# Shaping a two-helix minibinder against ribosomal protein L22

The target was bacterial L22, a protein of the large (50S) ribosomal subunit.

Target sequence: MDNISYAKLNNLRISPRKVMLVASALRNKSYLSAKRILKFADKKAALPLLKLLESAYVNGKNKGFKESAVYVKEVLVGPGATLKRGRFVSRGGHHKILKRTANITIKLEKKEEGGKNGE

The starting binder had 63 residues arranged in two helices: SEEFERRFEEEFYEIFLLRLKMRGLEDLSEEEREERYEKFYEKYGEEAYEEMYEEYLEEEEAQ

A model of the two together, with the target as the first chain:
Amino acid sequence: MDNISYAKLNNLRISPRKVMLVASALRNKSYLSAKRILKFADKKAALPLLKLLESAYVNGKNKGFKESAVYVKEVLVGPGATLKRGRFVSRGGHHKILKRTANITIKLEKKEEGGKNGE
Amino acid sequence: SEEFERRFEEEFYEIFLLRLKMRGLEDLSEEEREERYEKFYEKYGEEAYEEMYEEYLEEEEAQ
């Protein structure tokens, strides 16, 4: 029961699709491997996901989580609020610009002895 | 050690493949993929190697 730790980030100003392209690479990876994936991804969503991943780990420290024994069990990405922004364009028109956001949950789990490392 | 070298090569190549997937580049020819890997390795290989090696040494000290 105390083998799960998680963190949530709501309304990240990056579309769910763009976040999912990066987040999907983290599933079932060890915590340390997931950090390297994000470090070398060179994508806009990588830094927010890295911070969220680290927050999930910190939340688990009270449960005895250790960096070498933790893996990413779940990464959930869903739609957040859609922001509507008006821009005044020349010649009296106006345009509505939709800004998608994403809601993200990262769940970490303690590995038992012999867990999958480096996948 | 030989174990560490295999571990590093496997994980670093996997990171590269995931990076391609994030960019929609899963359908490259083998030749084109290898050319991109060489550049990726030149740019990030030393940094990744050092980080993974330090983690490996910490694992040995914990035993």
């Amino acid at each position: 029961m105390d083998n799960i730790s998680y963190a949530k980030l709501n309304n990240l100003r990056i579309s769910p699709r763009k976040v999912m392209l990066v987040a999907s690479a983290l599933r079932n990876k060890s915590y340390l491997s997931a950090k390297r994936i994000l470090k070398f991804a060179d994508k806009k969503a990588a830094l927010p996901l890295l911070k969220l991943l680290e927050s999930a780990y910190v939340n688990g420290k009270n449960k005895g989580f250790k960096e070498s024994a933790v893996y990413v069990k779940e990464v959930l990405v869903g739609p957040g609020a859609t922001l509507k922004r008006g821009r005044f364009v020349s010649r009296g028109g106006h345009h509505k610009i939709l800004k998608r956001t994403a809601n993200i949950t990262i769940k970490l789990e303690k590995k038992e002895e012999g867990g999958k490392n480096g996948e | 050690s030989e174990e560490f070298e295999r571990r590093f090569e496997e994980e670093f190549y996997e990171i590269f493949l995931l990076r391609l997937k994030m960019r929609g580049l899963e359908d490259l020819s083998e030749e084109e993929r290898e050319e991109r890997y060489e550049k990726f390795y030149e740019k990030y290989g030393e940094e990744a190697y050092e980080e993974m090696y330090e983690e490996y040494l910490e694992e040995e000290e914990a035993q």

The site was a largely helical surface. It combined the target's hydrophobic V22, A25, L32, I37 and F40 with its positive K29, R36 and K39, and a loop supplied the negative D42. All structures and binding outcomes here were computed, and none was measured in the lab.

Each design added substitutions to the baseline, meaning the best binder so far, and was compared with it. Substitutions always refer to the binder.

## The charged contacts and the rim

The first design was E14V+R19E. The binder's E14 had formed a salt bridge with target K29, while its R19 bridged to target D42 and hydrogen-bonded to the backbone of target F40. Predicted affinity was far lower, and the model could not place the binder reliably. Valine cannot form a salt bridge, and a glutamate at 19 would probably repel the target's aspartate.

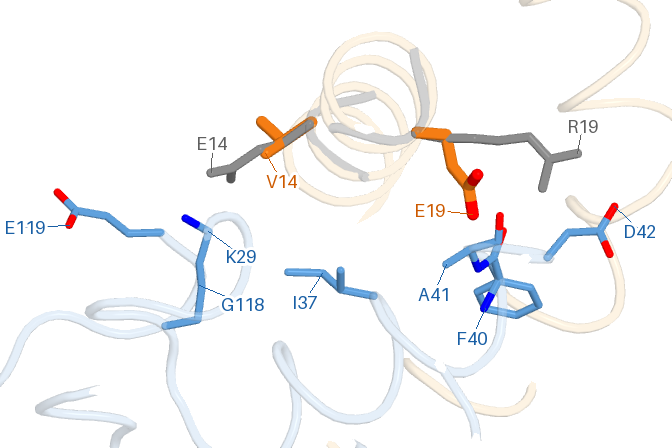
E14V+R19E overlaid on the earlier pose near target K29, F40 and D42, with old side chains in gray, new ones in orange and target residues in blue. The close-ups each come from a single predicted structure, whose polar contacts are dashed; a bond that most other predictions lack is treated as absent in the text.

E11M+E14D+R19E changed the same positions along with binder E11, which had hydrogen-bonded to target S33 and paired with target R36. It was predicted to bind much worse, with no dependable pose. Aspartate kept the charge at 14, but the lost polar group at 11 and the reversed charge at 19 were both plausible causes.

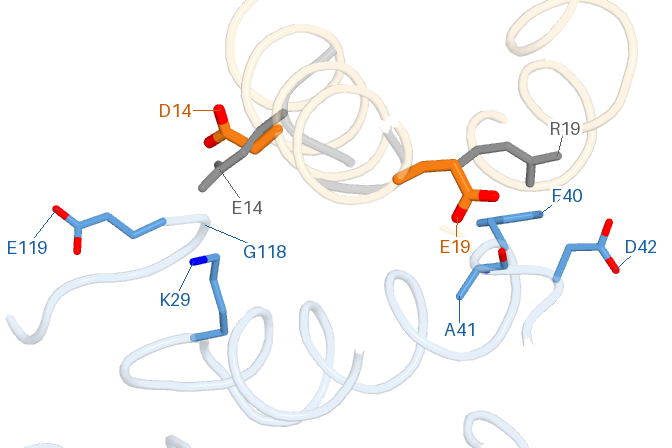
R19E and E14D overlaid on the earlier pose, with target K29, F40 and D42.

R19N+E55W replaced the arginine facing target F40 and D42, plus a helix 2 glutamate that paired with target R36. The combination was predicted to diminish binding sharply and left the binder's position uncertain. Both new side chains are neutral, so lost charge pairing at either spot could have been responsible.

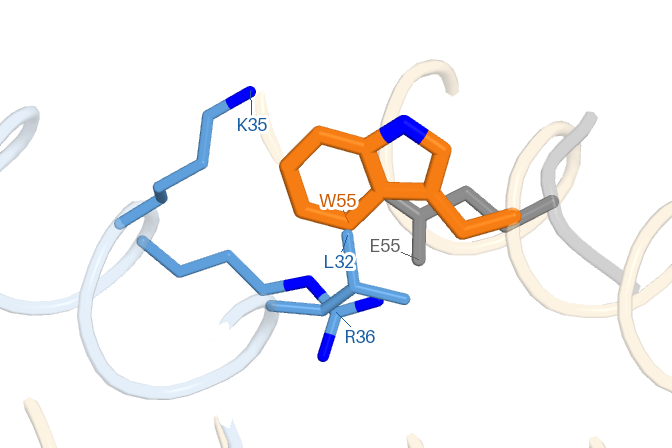
E55W beside target L32, K35 and R36.

E9S+K21R+R33K altered three binder residues that had no consistent contact with the target. This was a better predicted binder and became the baseline. The new R21 just grazed target S24 and A25, while the other two stayed clear. Such light contact did little to explain the gain, and no one substitution could be credited.

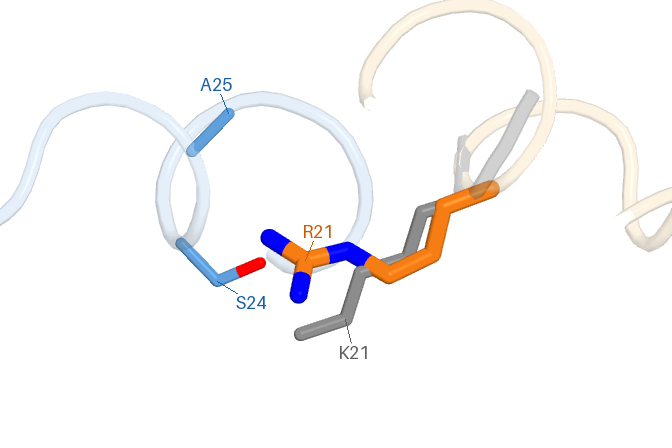
K21R beside target S24 and A25.

R21V+Y44M+E55Y changed that grazing arginine, a tyrosine resting against target F40, and binder E55, which now touched target L32 as well as R36. Predicted affinity was much lower, and no trustworthy complex emerged. Giving up an aromatic contact and a salt bridge together may have cost too much.

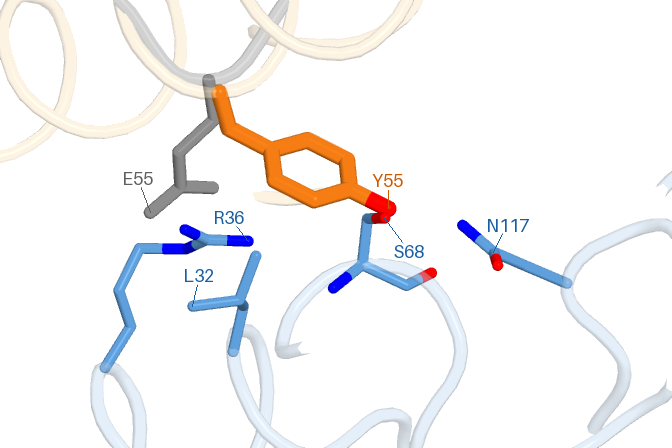
E55Y overlaid on the earlier pose, with target L32, R36 and S68.

## Around the target's R36, K39 and F40

E14I+R19E+E51K replaced the salt-bridge partners of target K29, D42 and K39, respectively. The design was a far poorer predicted binder and had no reliable pose. Both charge reversals would be expected to put like charges face to face.

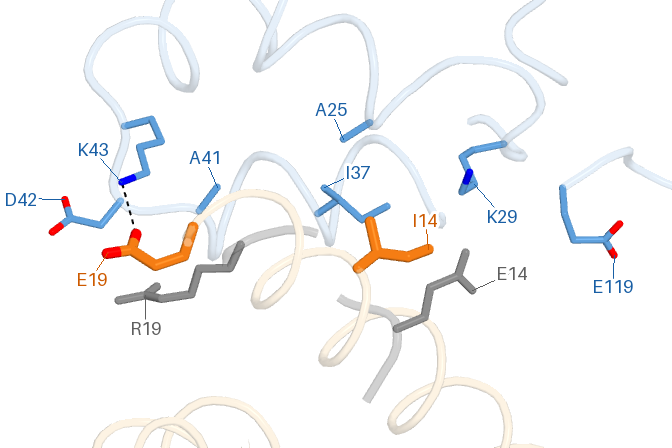
E14I and R19E near target K29, I37 and D42.

In R19Y+M52E, the arginine reaching target F40 and D42 became aromatic, and a methionine lying against target R36 became acidic. The pair was predicted to diminish binding greatly, and the docking was uncertain. A glutamate near an arginine can look attractive, but here it evidently could not offset the loss of the original side chains.

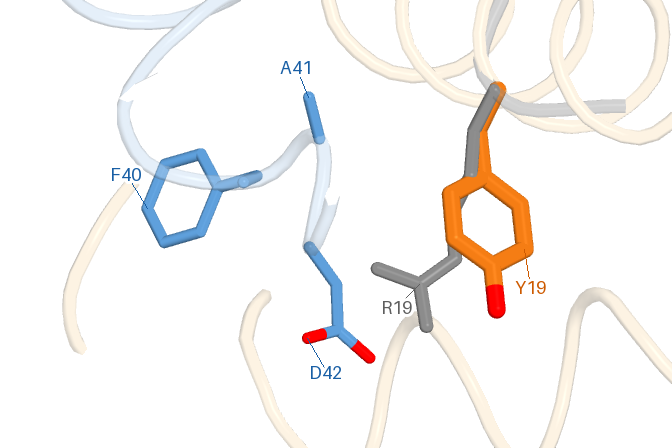
R19Y overlaid on the earlier pose, with target F40, A41 and D42.

E11R+I15Q+E59D changed the glutamate serving target S33 and R36, an isoleucine nestled against target R36 and I37, and a glutamate with no regular contact. It was predicted to bind far worse, without a convincing pose. Likely reasons were a positive charge beside the target's arginine and a polar amide in a hydrophobic spot.

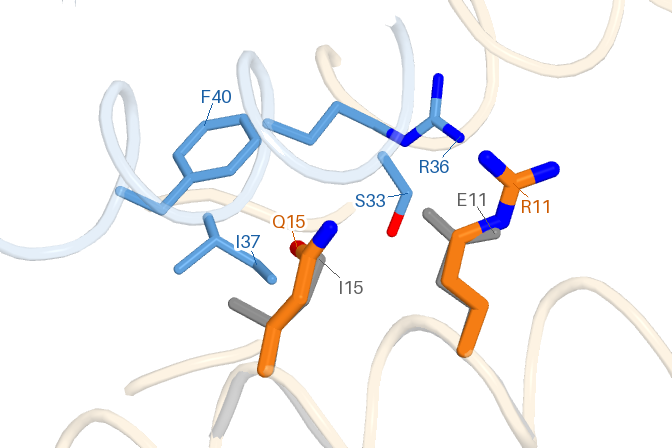
I15Q and E11R overlaid on the earlier pose, with target S33, R36, I37 and F40.

R19L+E51K+E55Q substituted the binder residues paired with target D42, K39 and R36. Predicted affinity was again far lower, with the binding mode unresolved. Every replacement of R19, whether acidic, polar, aromatic or aliphatic, had accompanied a large drop. That suggested the arginine mattered, although it was never changed alone.

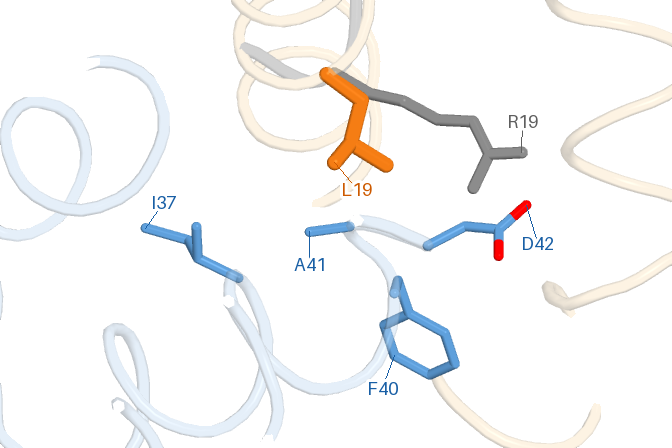
R19L overlaid on the earlier pose, with target I37, F40 and D42.

E51M, on its own, replaced the glutamate paired with target K39. Predicted binding was essentially unchanged, and the baseline stayed. The methionine lay against target R36 and K39, and binder E11 made added contact with that arginine. Lysine and arginine have long hydrocarbon stems, and covering them may have made up for the missing salt bridge.

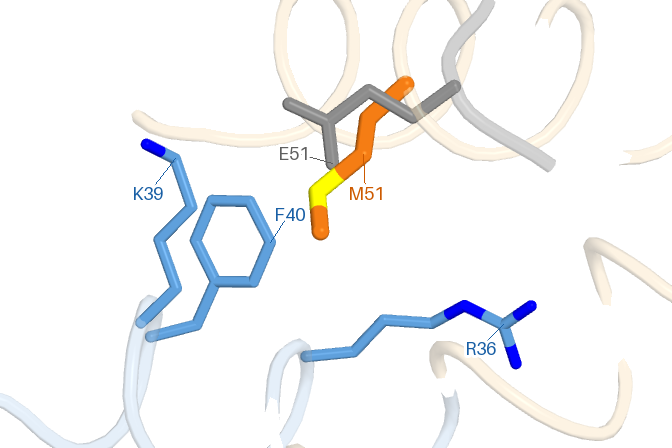
E51M among target R36, K39 and F40.

E11Q, also alone, swapped acid for amide in the residue bonded to target S33 and R36. The design was predicted to bind much worse. Glutamine only brushed those partners, and binder E47 lost touch with target F40. Since the two side chains are nearly the same size, the negative charge was probably what position 11 needed.

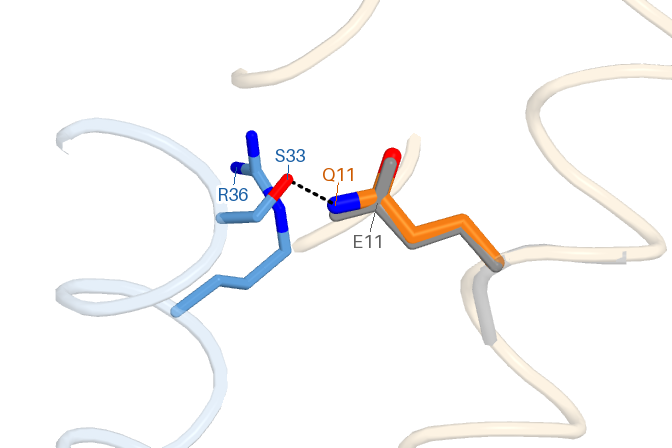
E11Q beside target S33 and R36.

## The D42 loop and the face of helix 2

Y13R+M22Q changed a tyrosine with no stable target contact and a methionine that sat against target V22, A41 and K43. The pair was predicted to boost binding and was carried forward. Binder R13 stayed out of the interface, while Q22 touched target V22 and D42 and hydrogen-bonded to the latter's backbone.

Nearby, binder L18 shifted from target A25 and I37 to V22 and A41, and binder R19 traded its salt bridge for contact with target A41. The new backbone bond was a plausible source of the gain, though Y13R may have contributed.

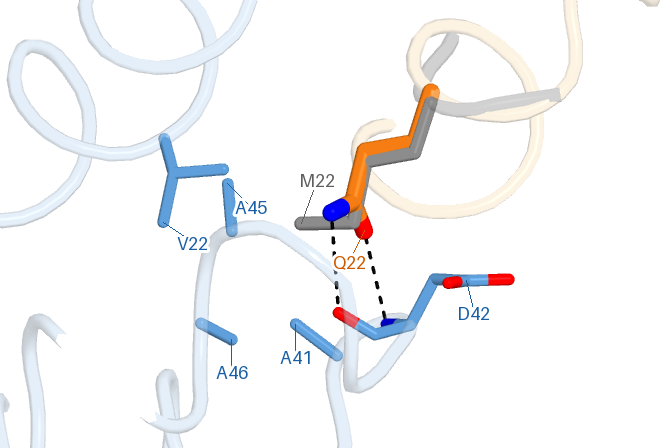
M22Q with the old binder overlaid on the new pose, near target V22, A41 and D42.

R23S+E55M removed the binder's remaining salt bridge to target D42 and the glutamate contacting target L32 and R36. This was a much poorer predicted binder that could not be docked with confidence. Serine is short and uncharged, so it probably left the target's aspartate without a partner, though E55M could also have hurt.

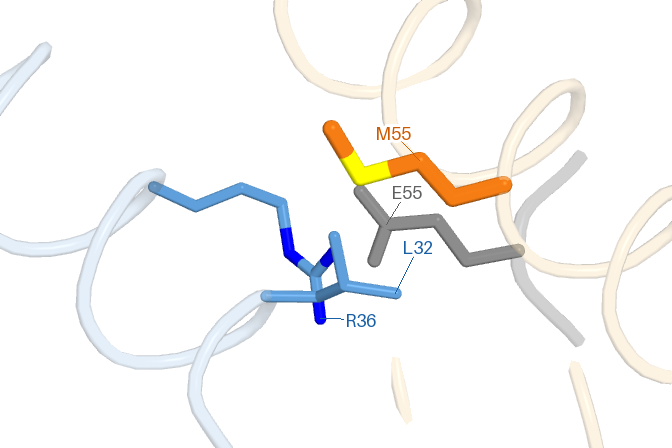
E55M beside target L32 and R36.

M52A trimmed the methionine resting on target R36. Predicted affinity was higher, and this became the baseline. Alanine still touched the arginine, so the contacts offered no clear explanation. Its small size or its strong preference for helices may have helped.

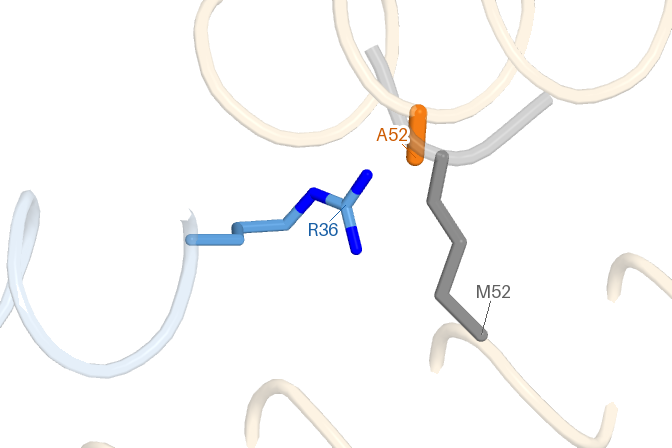
M52A beside target R36.

R36L+Y44F+E51M changed the binder's own R36, which had no lasting target contact, together with the residues facing target F40 and K39. The design was predicted to bind worse and was dropped. Binder F44 still met target F40 and M51 lay along target R36 and K39, but binder I15 lost contact with that arginine. E51M had been neutral earlier, which cast some suspicion on the other two substitutions.

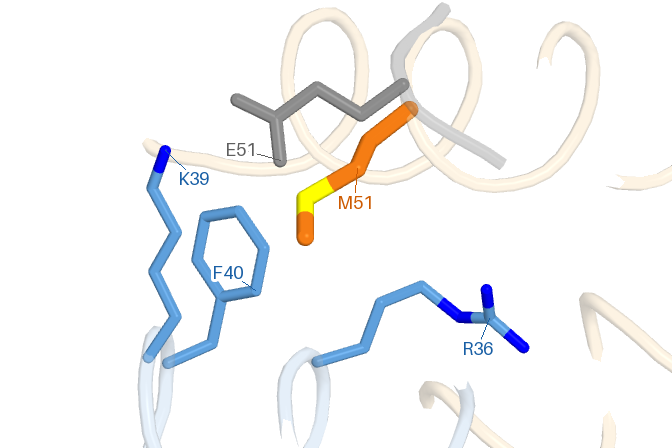
E51M with target R36, K39 and F40.

Q22M+R36L restored methionine in place of the glutamine bonded to the backbone of target D42, and again changed the binder's noncontacting R36. Predicted affinity was far lower. The methionine returned to target V22, A41 and K43, with its own backbone hydrogen-bonding to K43. Binder R19 regained its salt bridge, but binder L18 and R19 both left target A41, and binder E47 left target F40. The glutamine's arrangement seemed preferable, although R36L clouded the comparison.

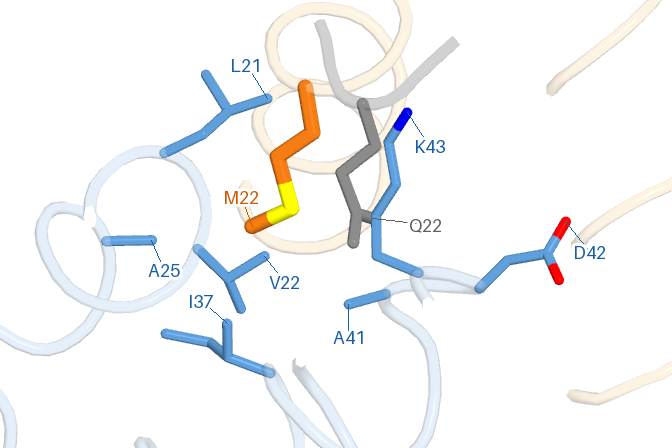
Q22M near target V22, A41, D42 and K43.

Q22M+E55H+L57M combined the same reversion with changes to the glutamate at target L32 and R36 and to a leucine outside the interface. It too was predicted to bind much worse. Binder M22 made the same contacts as in the previous design, H55 touched only target L32, and E11 lost some contact with target R36. Two large drops sharing Q22M strengthened the case for glutamine.

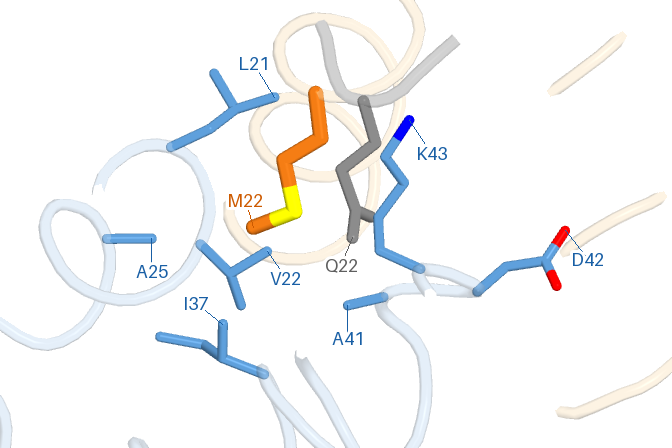
Q22M with target V22, A25, A41 and K43.

E51M+E55H replaced the helix 2 glutamates paired with target K39 and R36. Together they were predicted to boost binding, giving a new baseline. Binder M51 spread across target R36, K39 and F40, while H55 lay against target L32 and R36 and hydrogen-bonded to the arginine.

Binder E59 also reached target L32, although I15 lost contact with target R36 and binder E58 came close to the like-charged target E67. Broader packing plus a hydrogen bond apparently outweighed the lost salt bridges. Neither substitution had accompanied a gain before, so they may have worked as a pair.

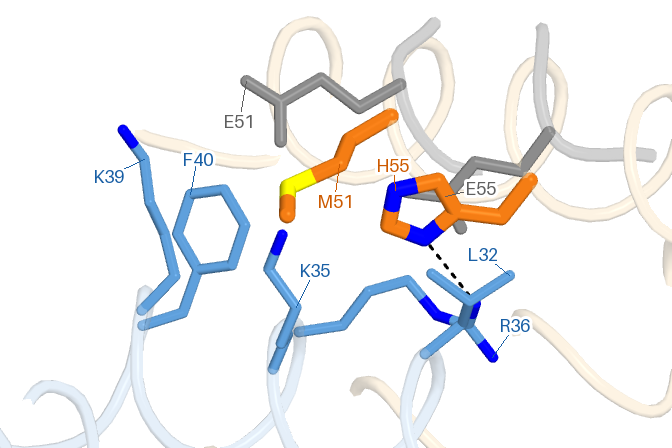
E51M and E55H with target L32, R36, K39 and F40.

## The nonpolar contacts between the chains

L18E+F40G+A52E changed a leucine against target V22, and a phenylalanine and an alanine lightly touching target F40 and R36, respectively. The design was a far poorer predicted binder with no credible pose, so it was not kept. A charge beside a hydrophobic patch and a helix-destabilizing glycine were both likely liabilities.

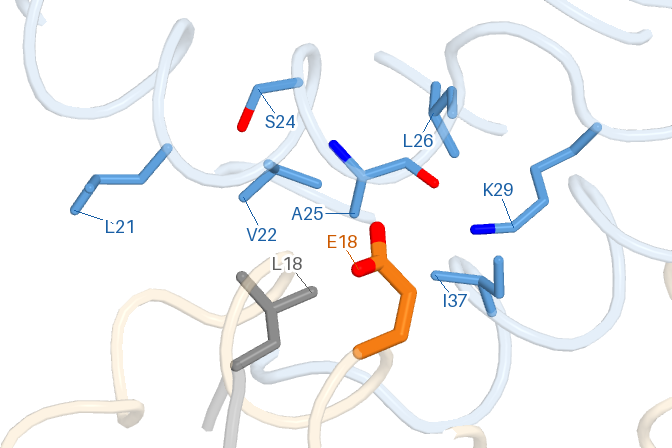
L18E overlaid on the earlier pose, near target V22, A25 and I37.

## What the target favors

The best design overall was the baseline established by E51M+E55H, which also carried E9S+K21R+R33K, Y13R+M22Q and M52A. It was predicted to bind far better than the starting binder, with a confidently modelled interface.

Its sequence was: SEEFERRFSEEFREIFLLRLRQRGLEDLSEEEKEERYEKFYEKYGEEAYEMAYEHYLEEEEAQ

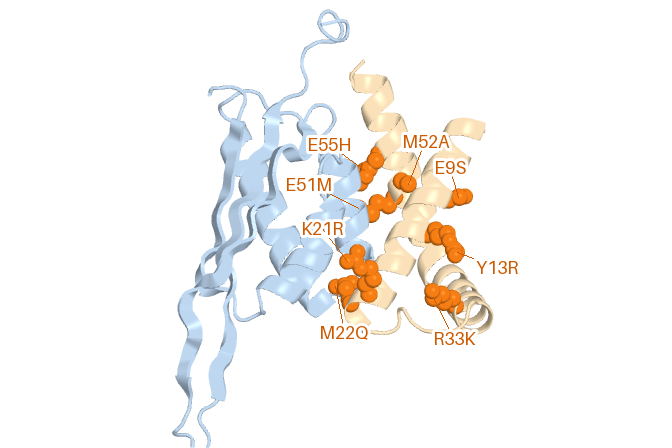
The final complex, with the target in pale blue, the binder in pale orange and side chains that differ from the start as orange spheres.

On helix 1, the predictions favored a glutamate at 11 for target S33 and R36, the best-isolated requirement. At the target's D42 loop, they favored arginines at binder positions 19 and 23 and a glutamine at 22 that could bond to the backbone. Binder E14 paired with target K29, while I15 and L18 covered target I37, F40 and V22. Support for these other positions came only from combined substitutions.

On helix 2, binder Y44, E47 and A48 gathered around target F40, with E47 also pairing with target K39. The predictions favored a small alanine at 52, and methionine at 51 together with histidine at 55, covering the stretch from target L32 to F40.

The changes to avoid, by these predictions, were neutralizing binder E11, replacing R19, returning to methionine at 22, putting polar or charged groups at 15 and 18, and facing the target's R36 or K39 with another positive charge.